# Mutations at the interface of a nanobody with an X8 domain-containing protein

The target was an X8 domain-containing protein from Mesangiospermae.

Target sequence: MANAWICLCFLIFFYISSERNFIKVNAEMKTWCVAKPSSDQATLLDNINYACSHVDCHVLSSGCPCFTPGNLINHASVAMNLYYQANGRNYWNCNFKNSGLIVITNPSYGNCYYAYT

Starting nanobody, numbered sequentially along the chain: QVQLVESGGGLVQAEGSLRLSCLVSGDIPKANILGWYRQAPGKQREFVARITTFGATEYADSVRGRFTISKDNSKKTLYLQMGSLQPEDTAVYYCRLFVRSDYWGQGTQVTVSS

Predicted structure:
Amino acid sequence: MANAWICLCFLIFFYISSERNFIKVNAEMKTWCVAKPSSDQATLLDNINYACSHVDCHVLSSGCPCFTPGNLINHASVAMNLYYQANGRNYWNCNFKNSGLIVITNPSYGNCYYAYT
Amino acid sequence: QVQLVESGGGLVQAEGSLRLSCLVSGDIPKANILGWYRQAPGKQREFVARITTFGATEYADSVRGRFTISKDNSKKTLYLQMGSLQPEDTAVYYCRLFVRSDYWGQGTQVTVSS
């Protein structure tokens, strides 16, 4: 009787631990940060200034693969993702005053590879 | 205090060339948009060209292929090289700095005679 109760508690404990491990494994899915399409230009500039003050943004220089396409939303997205990756991919590091979007599909294109670290 | 000072305007013959300059002074965010706008008599101010921090450019259709925007960060100067000028290009040309705040110069007159 007591031993059966202990075995049941272990099964529940292992089940709960398995659920947490499953959640932990899912939390390790690759994610990236990009700008929301609705972001205005002033917000995108603020995001670039903030991100590039904390990480190296030289990948956005003219002649580098991520310079193209040379629009503000693309440049902000690359910069925001550099910051997000460098800070452990926490969801709050992609907030950017509610202008960031966490994606699970690799946003890389052509020869511009979005960082994943 | 941010200030924008345009220069290089004047009178020029049709098909001629002119180079406008805009000196940007003050403490500004590194990520910004610099641009040129123009206002002809009796018309609304219109976009001409802009350049972003990383050097990406955009032109109005009416000037594409004739005008070139550039900047020299060491001189804190924005340029507009204007070629194949036509009387329709006659306007006051304004320099603009766009960040969270928006800054304009006083303007420089360009007059293209036929």

All structures and effects on binding described here were computed, and none was measured.

## CDR3 and CDR1 at the target's helical surface

The first mutant changed valine 99 to tryptophan in the nanobody's CDR3, where the valine had only grazed the target's Ala42 and Leu45. The predicted effect was strongly negative, and the starting design remained the reference, the best design so far. Trp99 merely brushed the target's Asp46, and the binder's Pro29 settled against Asn49. The neighbouring Arg100 lost its contact with the target's Ala42 and its hydrogen bond to Thr43, and came close to the target's like-charged Lys97. The bulky indole may have pushed the arginine into a less favourable position.

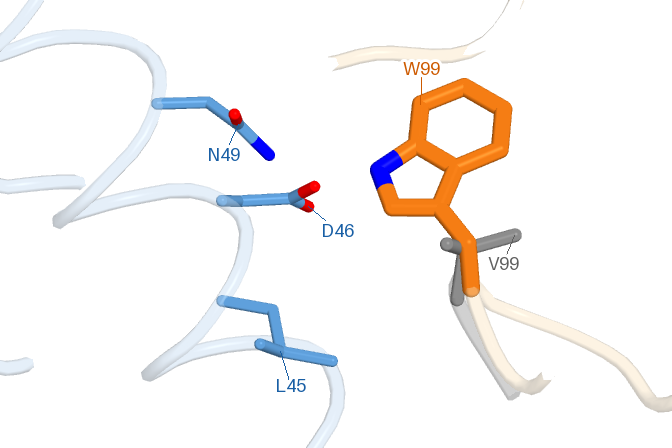
Valine 99 to tryptophan, with the old side chain in gray, the new one in orange and the target's Leu45, Asp46 and Asn49 in blue. Here and below, any dashes link polar atoms that lie close in one sampled model; the text goes by what most predictions agree on, which may be fewer bonds.

In CDR1, Lys30 formed a backbone hydrogen bond with the target's Asn49. Mutating lysine 30 to asparagine left the modelled interface essentially unchanged, and the lysine was retained. Asn30 made the same bond, which suggested that the main chain mattered more here than the length or charge of the side chain.

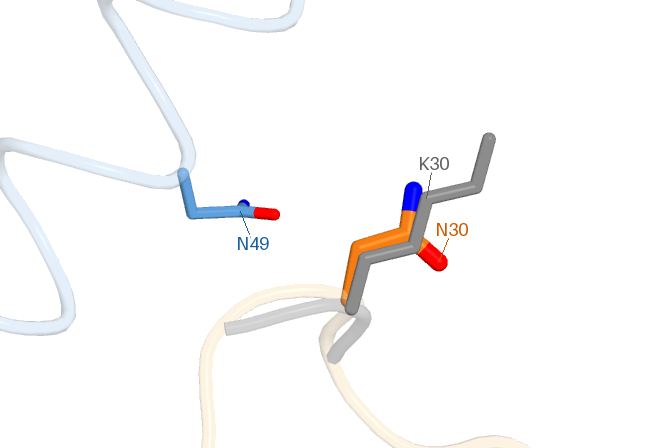
Lysine 30 to asparagine, beside the target's Asn49.

The adjacent mutation, alanine 31 to proline, replaced a residue that lay against the target's Ile48 and Asn49 and shared a backbone hydrogen bond with the latter. This mutant was far less likely to bind, by the model, and was discarded. It could not be placed reliably on the target. Proline lacks an amide hydrogen and restricts the backbone, either of which could have disrupted the bond to Asn49.

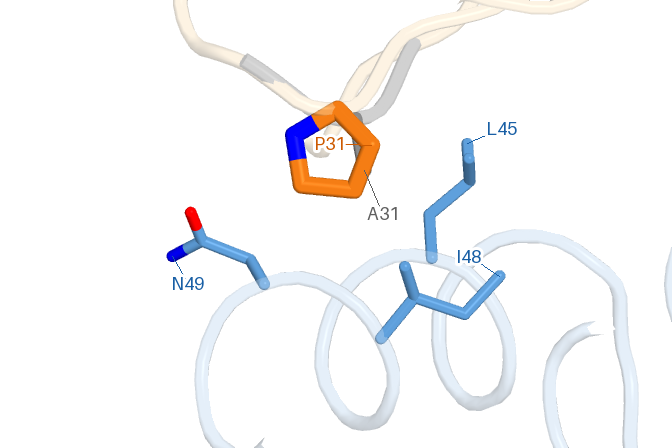
Alanine 31 to proline, with the target's Leu45, Ile48 and Asn49.

## The surfaces around Asn71, Asp46 and Asn49

Threonine 52 to isoleucine altered a CDR2 residue that had no consistent contact with the target. The modelled interface improved, and this mutant became the reference. Ile52 packed against the target's Asn71, although the binder's Arg100 gave up its hydrogen bond to Thr43. The longer, nonpolar side chain probably covered a surface that threonine could not reach.

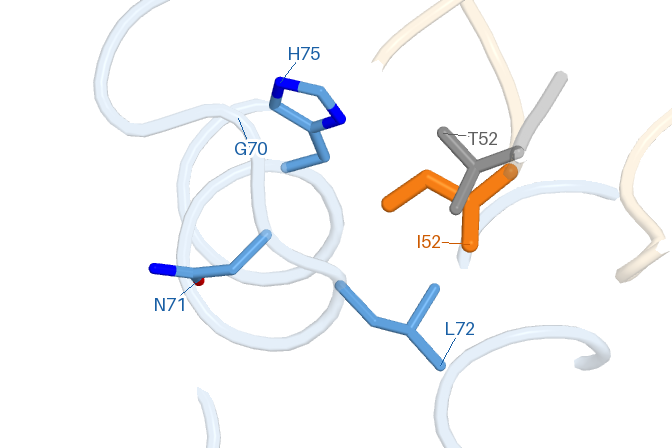
Threonine 52 to isoleucine, near the target's Gly70, Asn71, Leu72 and His75.

In CDR3, Arg100 still rested on the target's Ala42 and formed a salt bridge with Asp46. With the mutation of arginine 100 to leucine, the predicted effect was severely negative, so the arginine stayed. No dependable bound arrangement emerged. Leucine cannot pair with a carboxylate, and losing the charged partner of Asp46 was the likeliest cause.

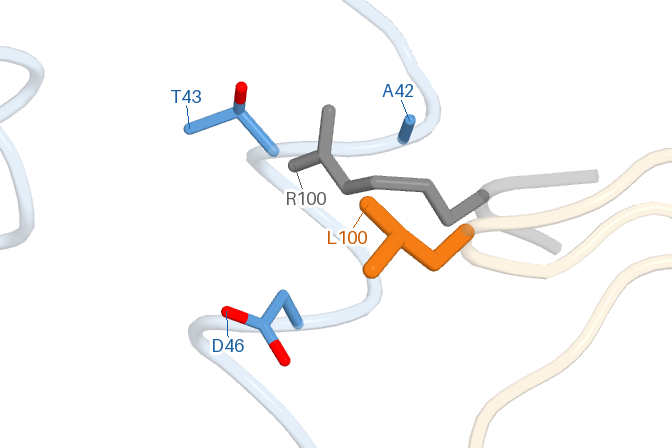
Arginine 100 to leucine, with the target's Ala42, Thr43 and Asp46.

The next mutant changed alanine 31 to phenylalanine. In the reference, this CDR1 alanine touched the target's Ile48 and kept its backbone bond to Asn49. The model judged the mutant more likely to bind, and it was adopted as the new reference. Phe31 preserved the bond and spread across Ile48, Asn49 and Cys52. Its flat ring apparently covered a stretch of helical surface that a methyl group had left exposed.

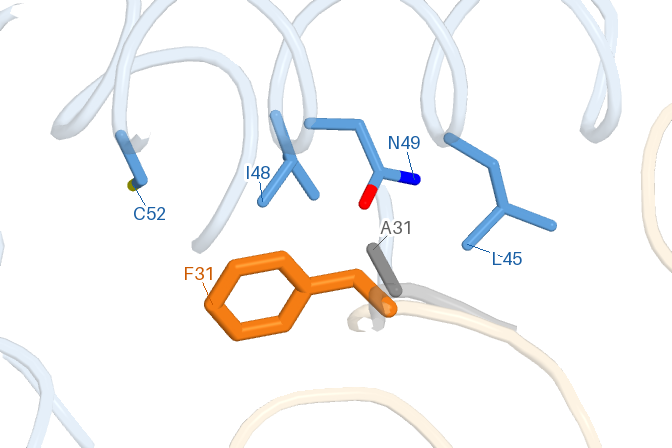
Alanine 31 to phenylalanine, with the target's Leu45, Ile48, Asn49 and Cys52.

## Side-chain packing across the three loops

Phe54 in CDR2 sat in a largely hydrophobic patch formed by the target's Ile48, Cys57, Leu60, Phe67 and His75. On mutation of phenylalanine 54 to glutamine, the modelled interface deteriorated sharply, and the reference was kept. Gln54 touched only Phe67. The binder's Ile52 also parted from Asn71, while its Thr53 lost both its packing on Ile48 and its backbone bond to His75. A flexible, polar side chain seemed unable to fill the patch or to hold the surrounding loop in place.

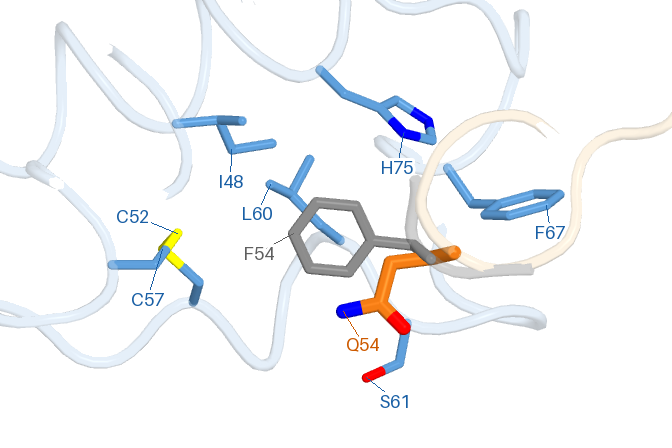
Phenylalanine 54 to glutamine, among target residues including Ile48, Cys57, Leu60, Phe67 and His75.

Phenylalanine 31 to leucine exchanged the CDR1 ring lying on the target's Ile48, Asn49 and Cys52 for a branched aliphatic group. The predicted effect was large and negative, and Phe31 was retained. The mutant yielded no trustworthy complex, so there were no contacts to explain the result. Since the smaller alanine had been tolerated, the fault may have lain in leucine's shape more than in its size.

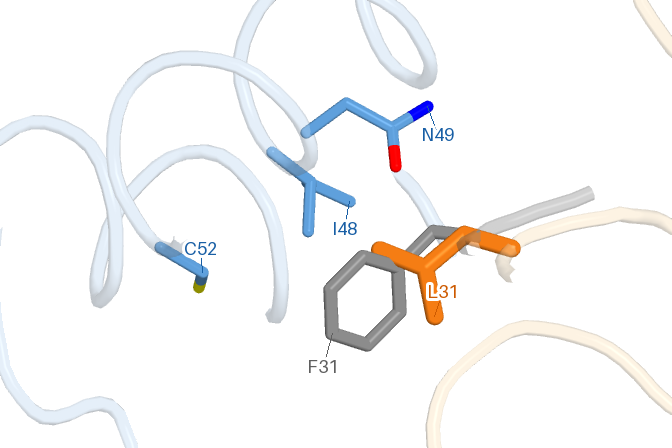
Phenylalanine 31 to leucine, with the target's Ile48, Asn49 and Cys52.

In CDR3, valine 99 to phenylalanine replaced a side chain that still only skimmed the target's Ala42 and Leu45. The predicted effect was positive, and the mutation joined Ile52 and Phe31 in the reference. Phe99 made just glancing contact with Leu45 and Asp46, and the binder's Arg100 no longer rested on Ala42, so the contacts did not account for the gain. A phenyl ring may simply have fitted an edge of the interface where the larger indole had not.

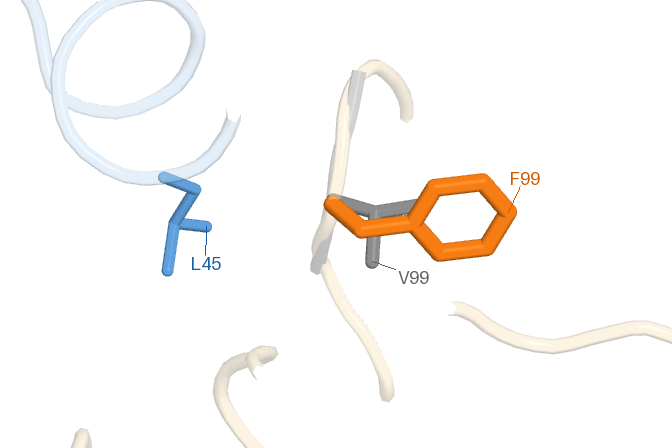
Valine 99 to phenylalanine, beside the target's Leu45.

Phenylalanine 54 to leucine put another hydrophobic residue in place of the CDR2 ring that contacted the target's Ile48, Cys57, Leu60, Phe67 and His75. By the model, this mutant was much less likely to bind, and it was dropped. Leu54 reached only Leu60 and Phe67, and the binder's Thr53 again lost its contact with Ile48 and its backbone bond to His75. Hydrophobicity alone appeared insufficient without the breadth of a ring.

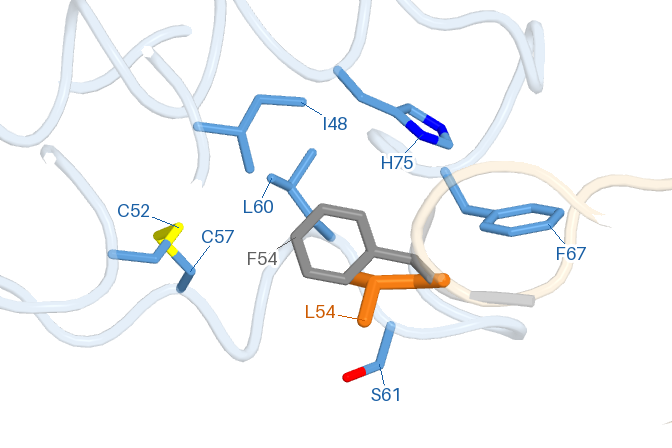
Phenylalanine 54 to leucine, with target residues including Ile48, Leu60, Phe67 and His75.

Phenylalanine 31 to tyrosine added a hydroxyl to the CDR1 ring covering the target's Ile48, Asn49 and Cys52. The predicted effect was neutral, and the reference kept its phenylalanine. Tyr31 reproduced the packing and the backbone bond to Asn49, consistent with the ring doing the work and the hydroxyl adding little.

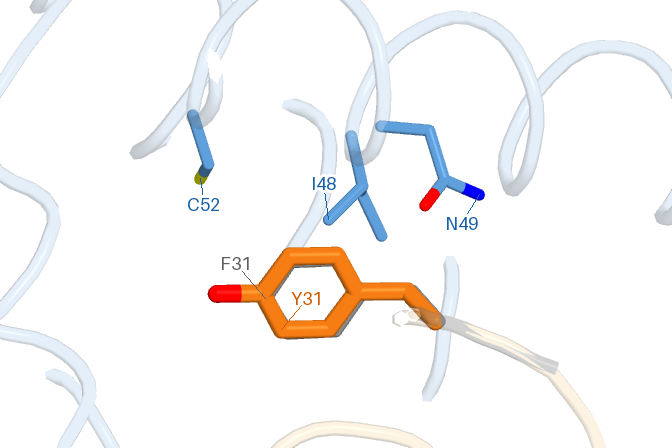
Phenylalanine 31 to tyrosine, against the target's Ile48, Asn49 and Cys52.

Nearby in CDR1, Pro29 made only marginal contact with the target's Asn49. The mutation of proline 29 to tyrosine caused the modelled interface to deteriorate and was not carried forward. Tyr29 nevertheless packed on Asn49, and the binder's Phe99 settled onto Leu45. These added contacts did not explain the decline, but proline's rigidity may have helped to maintain the shape of the loop.

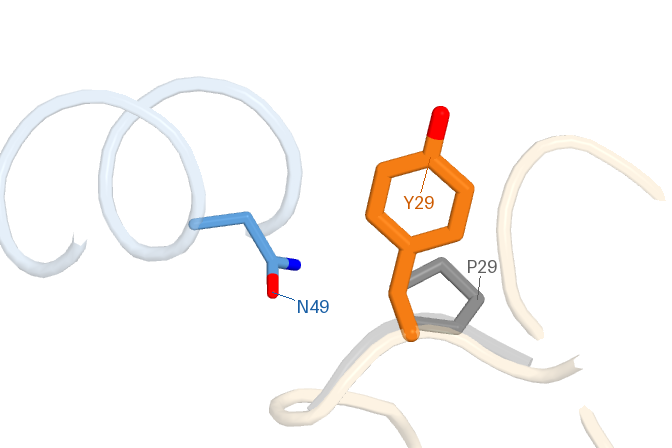
Proline 29 to tyrosine, beside the target's Asn49.

## CDR2 near His75 and CDR3 near Asp46

Threonine 53 to isoleucine changed a CDR2 residue that packed on the target's Ile48, Leu72 and His75 and was hydrogen-bonded to His75 through both backbone and side chain. The mutant was far less likely to bind, according to the model, and was set aside. Ile53 kept the packing but neither bond, and the binder's Ile52 lost touch with Asn71. Removal of the hydroxyl was the probable cause, though the extra bulk could also have contributed.

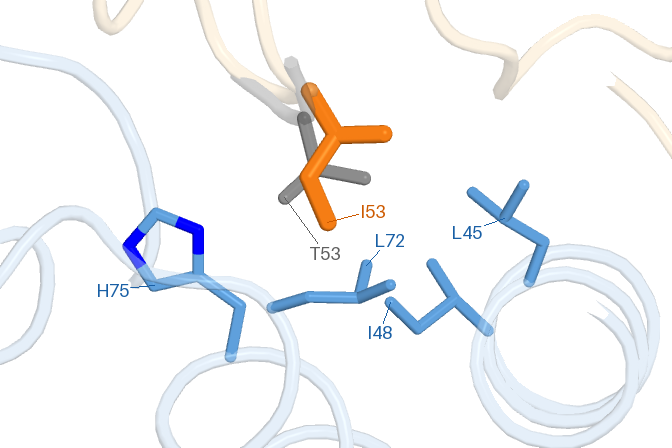
Threonine 53 to isoleucine, with the target's Leu45, Ile48, Leu72 and His75.

Phenylalanine 54 to tryptophan enlarged the CDR2 ring seated among the target's Ile48, Cys57, Leu60, Phe67 and His75. The predicted effect was negative, though milder than with glutamine or leucine, and Phe54 stayed. Trp54 kept all those contacts and extended to Cys52 and Ser61, but the binder's Thr53 came away from Ile48. The patch seemed to favour an aromatic residue, while accepting a larger one only at a cost to its neighbour's fit.

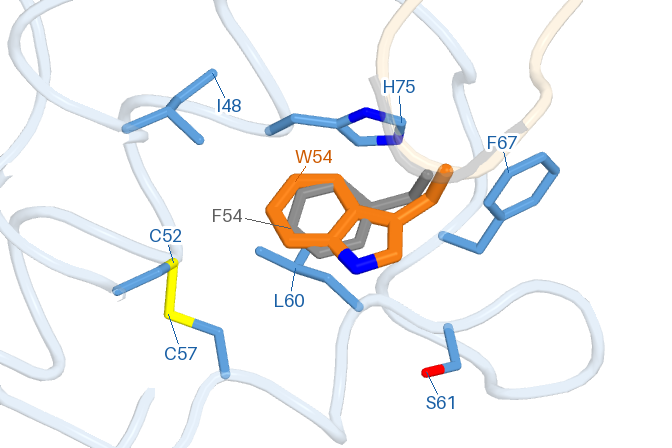
Phenylalanine 54 to tryptophan, among target residues including Ile48, Cys52, Leu60, Ser61, Phe67 and His75.

Threonine 53 to valine substituted a side chain of nearly the same shape for the CDR2 residue that lay on the target's Ile48, Leu72 and His75 and bonded to the histidine. The modelled interface deteriorated greatly, and the reference was unchanged. Like isoleucine, Val53 preserved the packing and lost the hydrogen bonds to His75. Because valine added almost no bulk, the result pointed to the missing hydroxyl in both mutants.

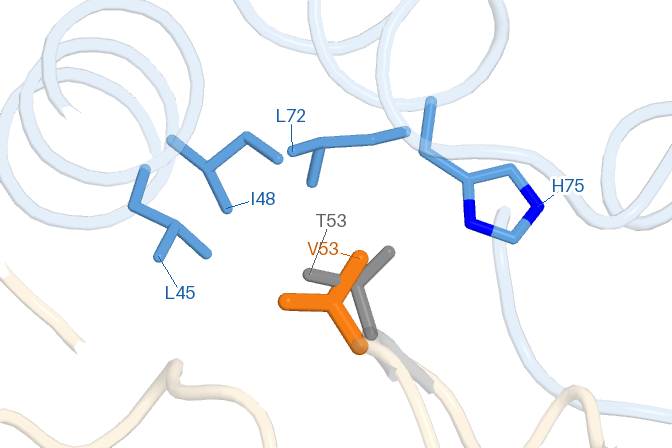
Threonine 53 to valine, with the target's Leu45, Ile48, Leu72 and His75.

In CDR3, phenylalanine 99 to tyrosine modified a ring that lightly touched the target's Leu45 and Asp46. The mutant was about as likely to bind as the reference, by the model, and was not adopted. Tyr99 packed more fully on both residues and formed a hydrogen bond with Asp46. The cost of stripping water from these polar groups may have offset the new bond.

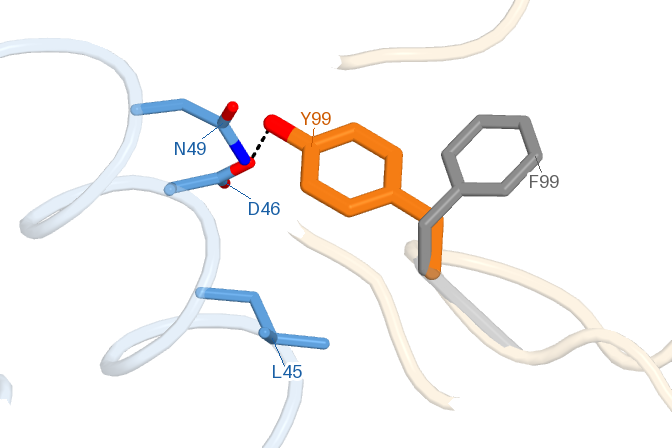
Phenylalanine 99 to tyrosine, with the target's Leu45, Asp46 and Asn49.

## The interface as a whole

The best design carried three mutations: threonine 52 to isoleucine, alanine 31 to phenylalanine and valine 99 to phenylalanine. Its interface was modelled with confidence, and it was predicted to be far more likely to bind than the starting nanobody.

Final sequence: QVQLVESGGGLVQAEGSLRLSCLVSGDIPKFNILGWYRQAPGKQREFVARIITFGATEYADSVRGRFTISKDNSKKTLYLQMGSLQPEDTAVYYCRLFFRSDYWGQGTQVTVSS

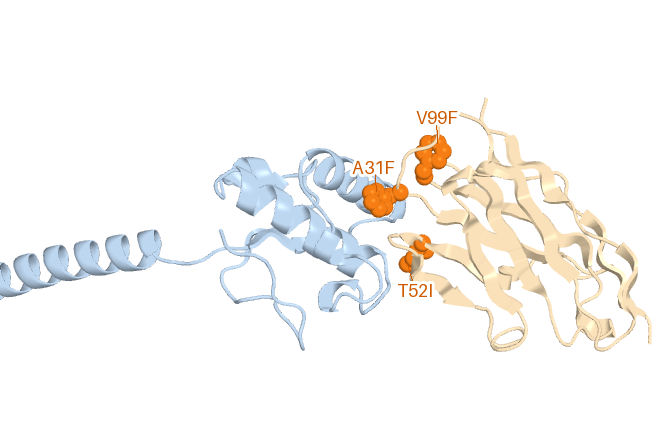
The final complex, with the target in pale blue, the nanobody in pale orange and the side chains that differ from the start as orange spheres.

The predictions favoured a binder that combined well-fitted aromatic rings with specific polar contacts. In CDR2, they called for phenylalanine at position 54 in the patch around the target's Leu60 and Phe67, threonine at 53 to bond with His75, and isoleucine at 52 against Asn71. In CDR1, they favoured phenylalanine or tyrosine at 31 over Ile48, Asn49 and Cys52, with the backbone bonds to Asn49 intact, while position 30 accepted lysine or asparagine. In CDR3, they favoured arginine at 100 opposite Asp46, and phenylalanine or tyrosine at 99. The binder's Ile33, Ala56 and Phe98 also packed on the target but were never varied.

The changes to avoid, by the model, were proline or leucine at 31, tyrosine in place of Pro29, loss of the hydroxyl at 53 or the charge at 100, glutamine or leucine at 54, and tryptophan at 54 or 99. Additional contact did not by itself make a better predicted interface.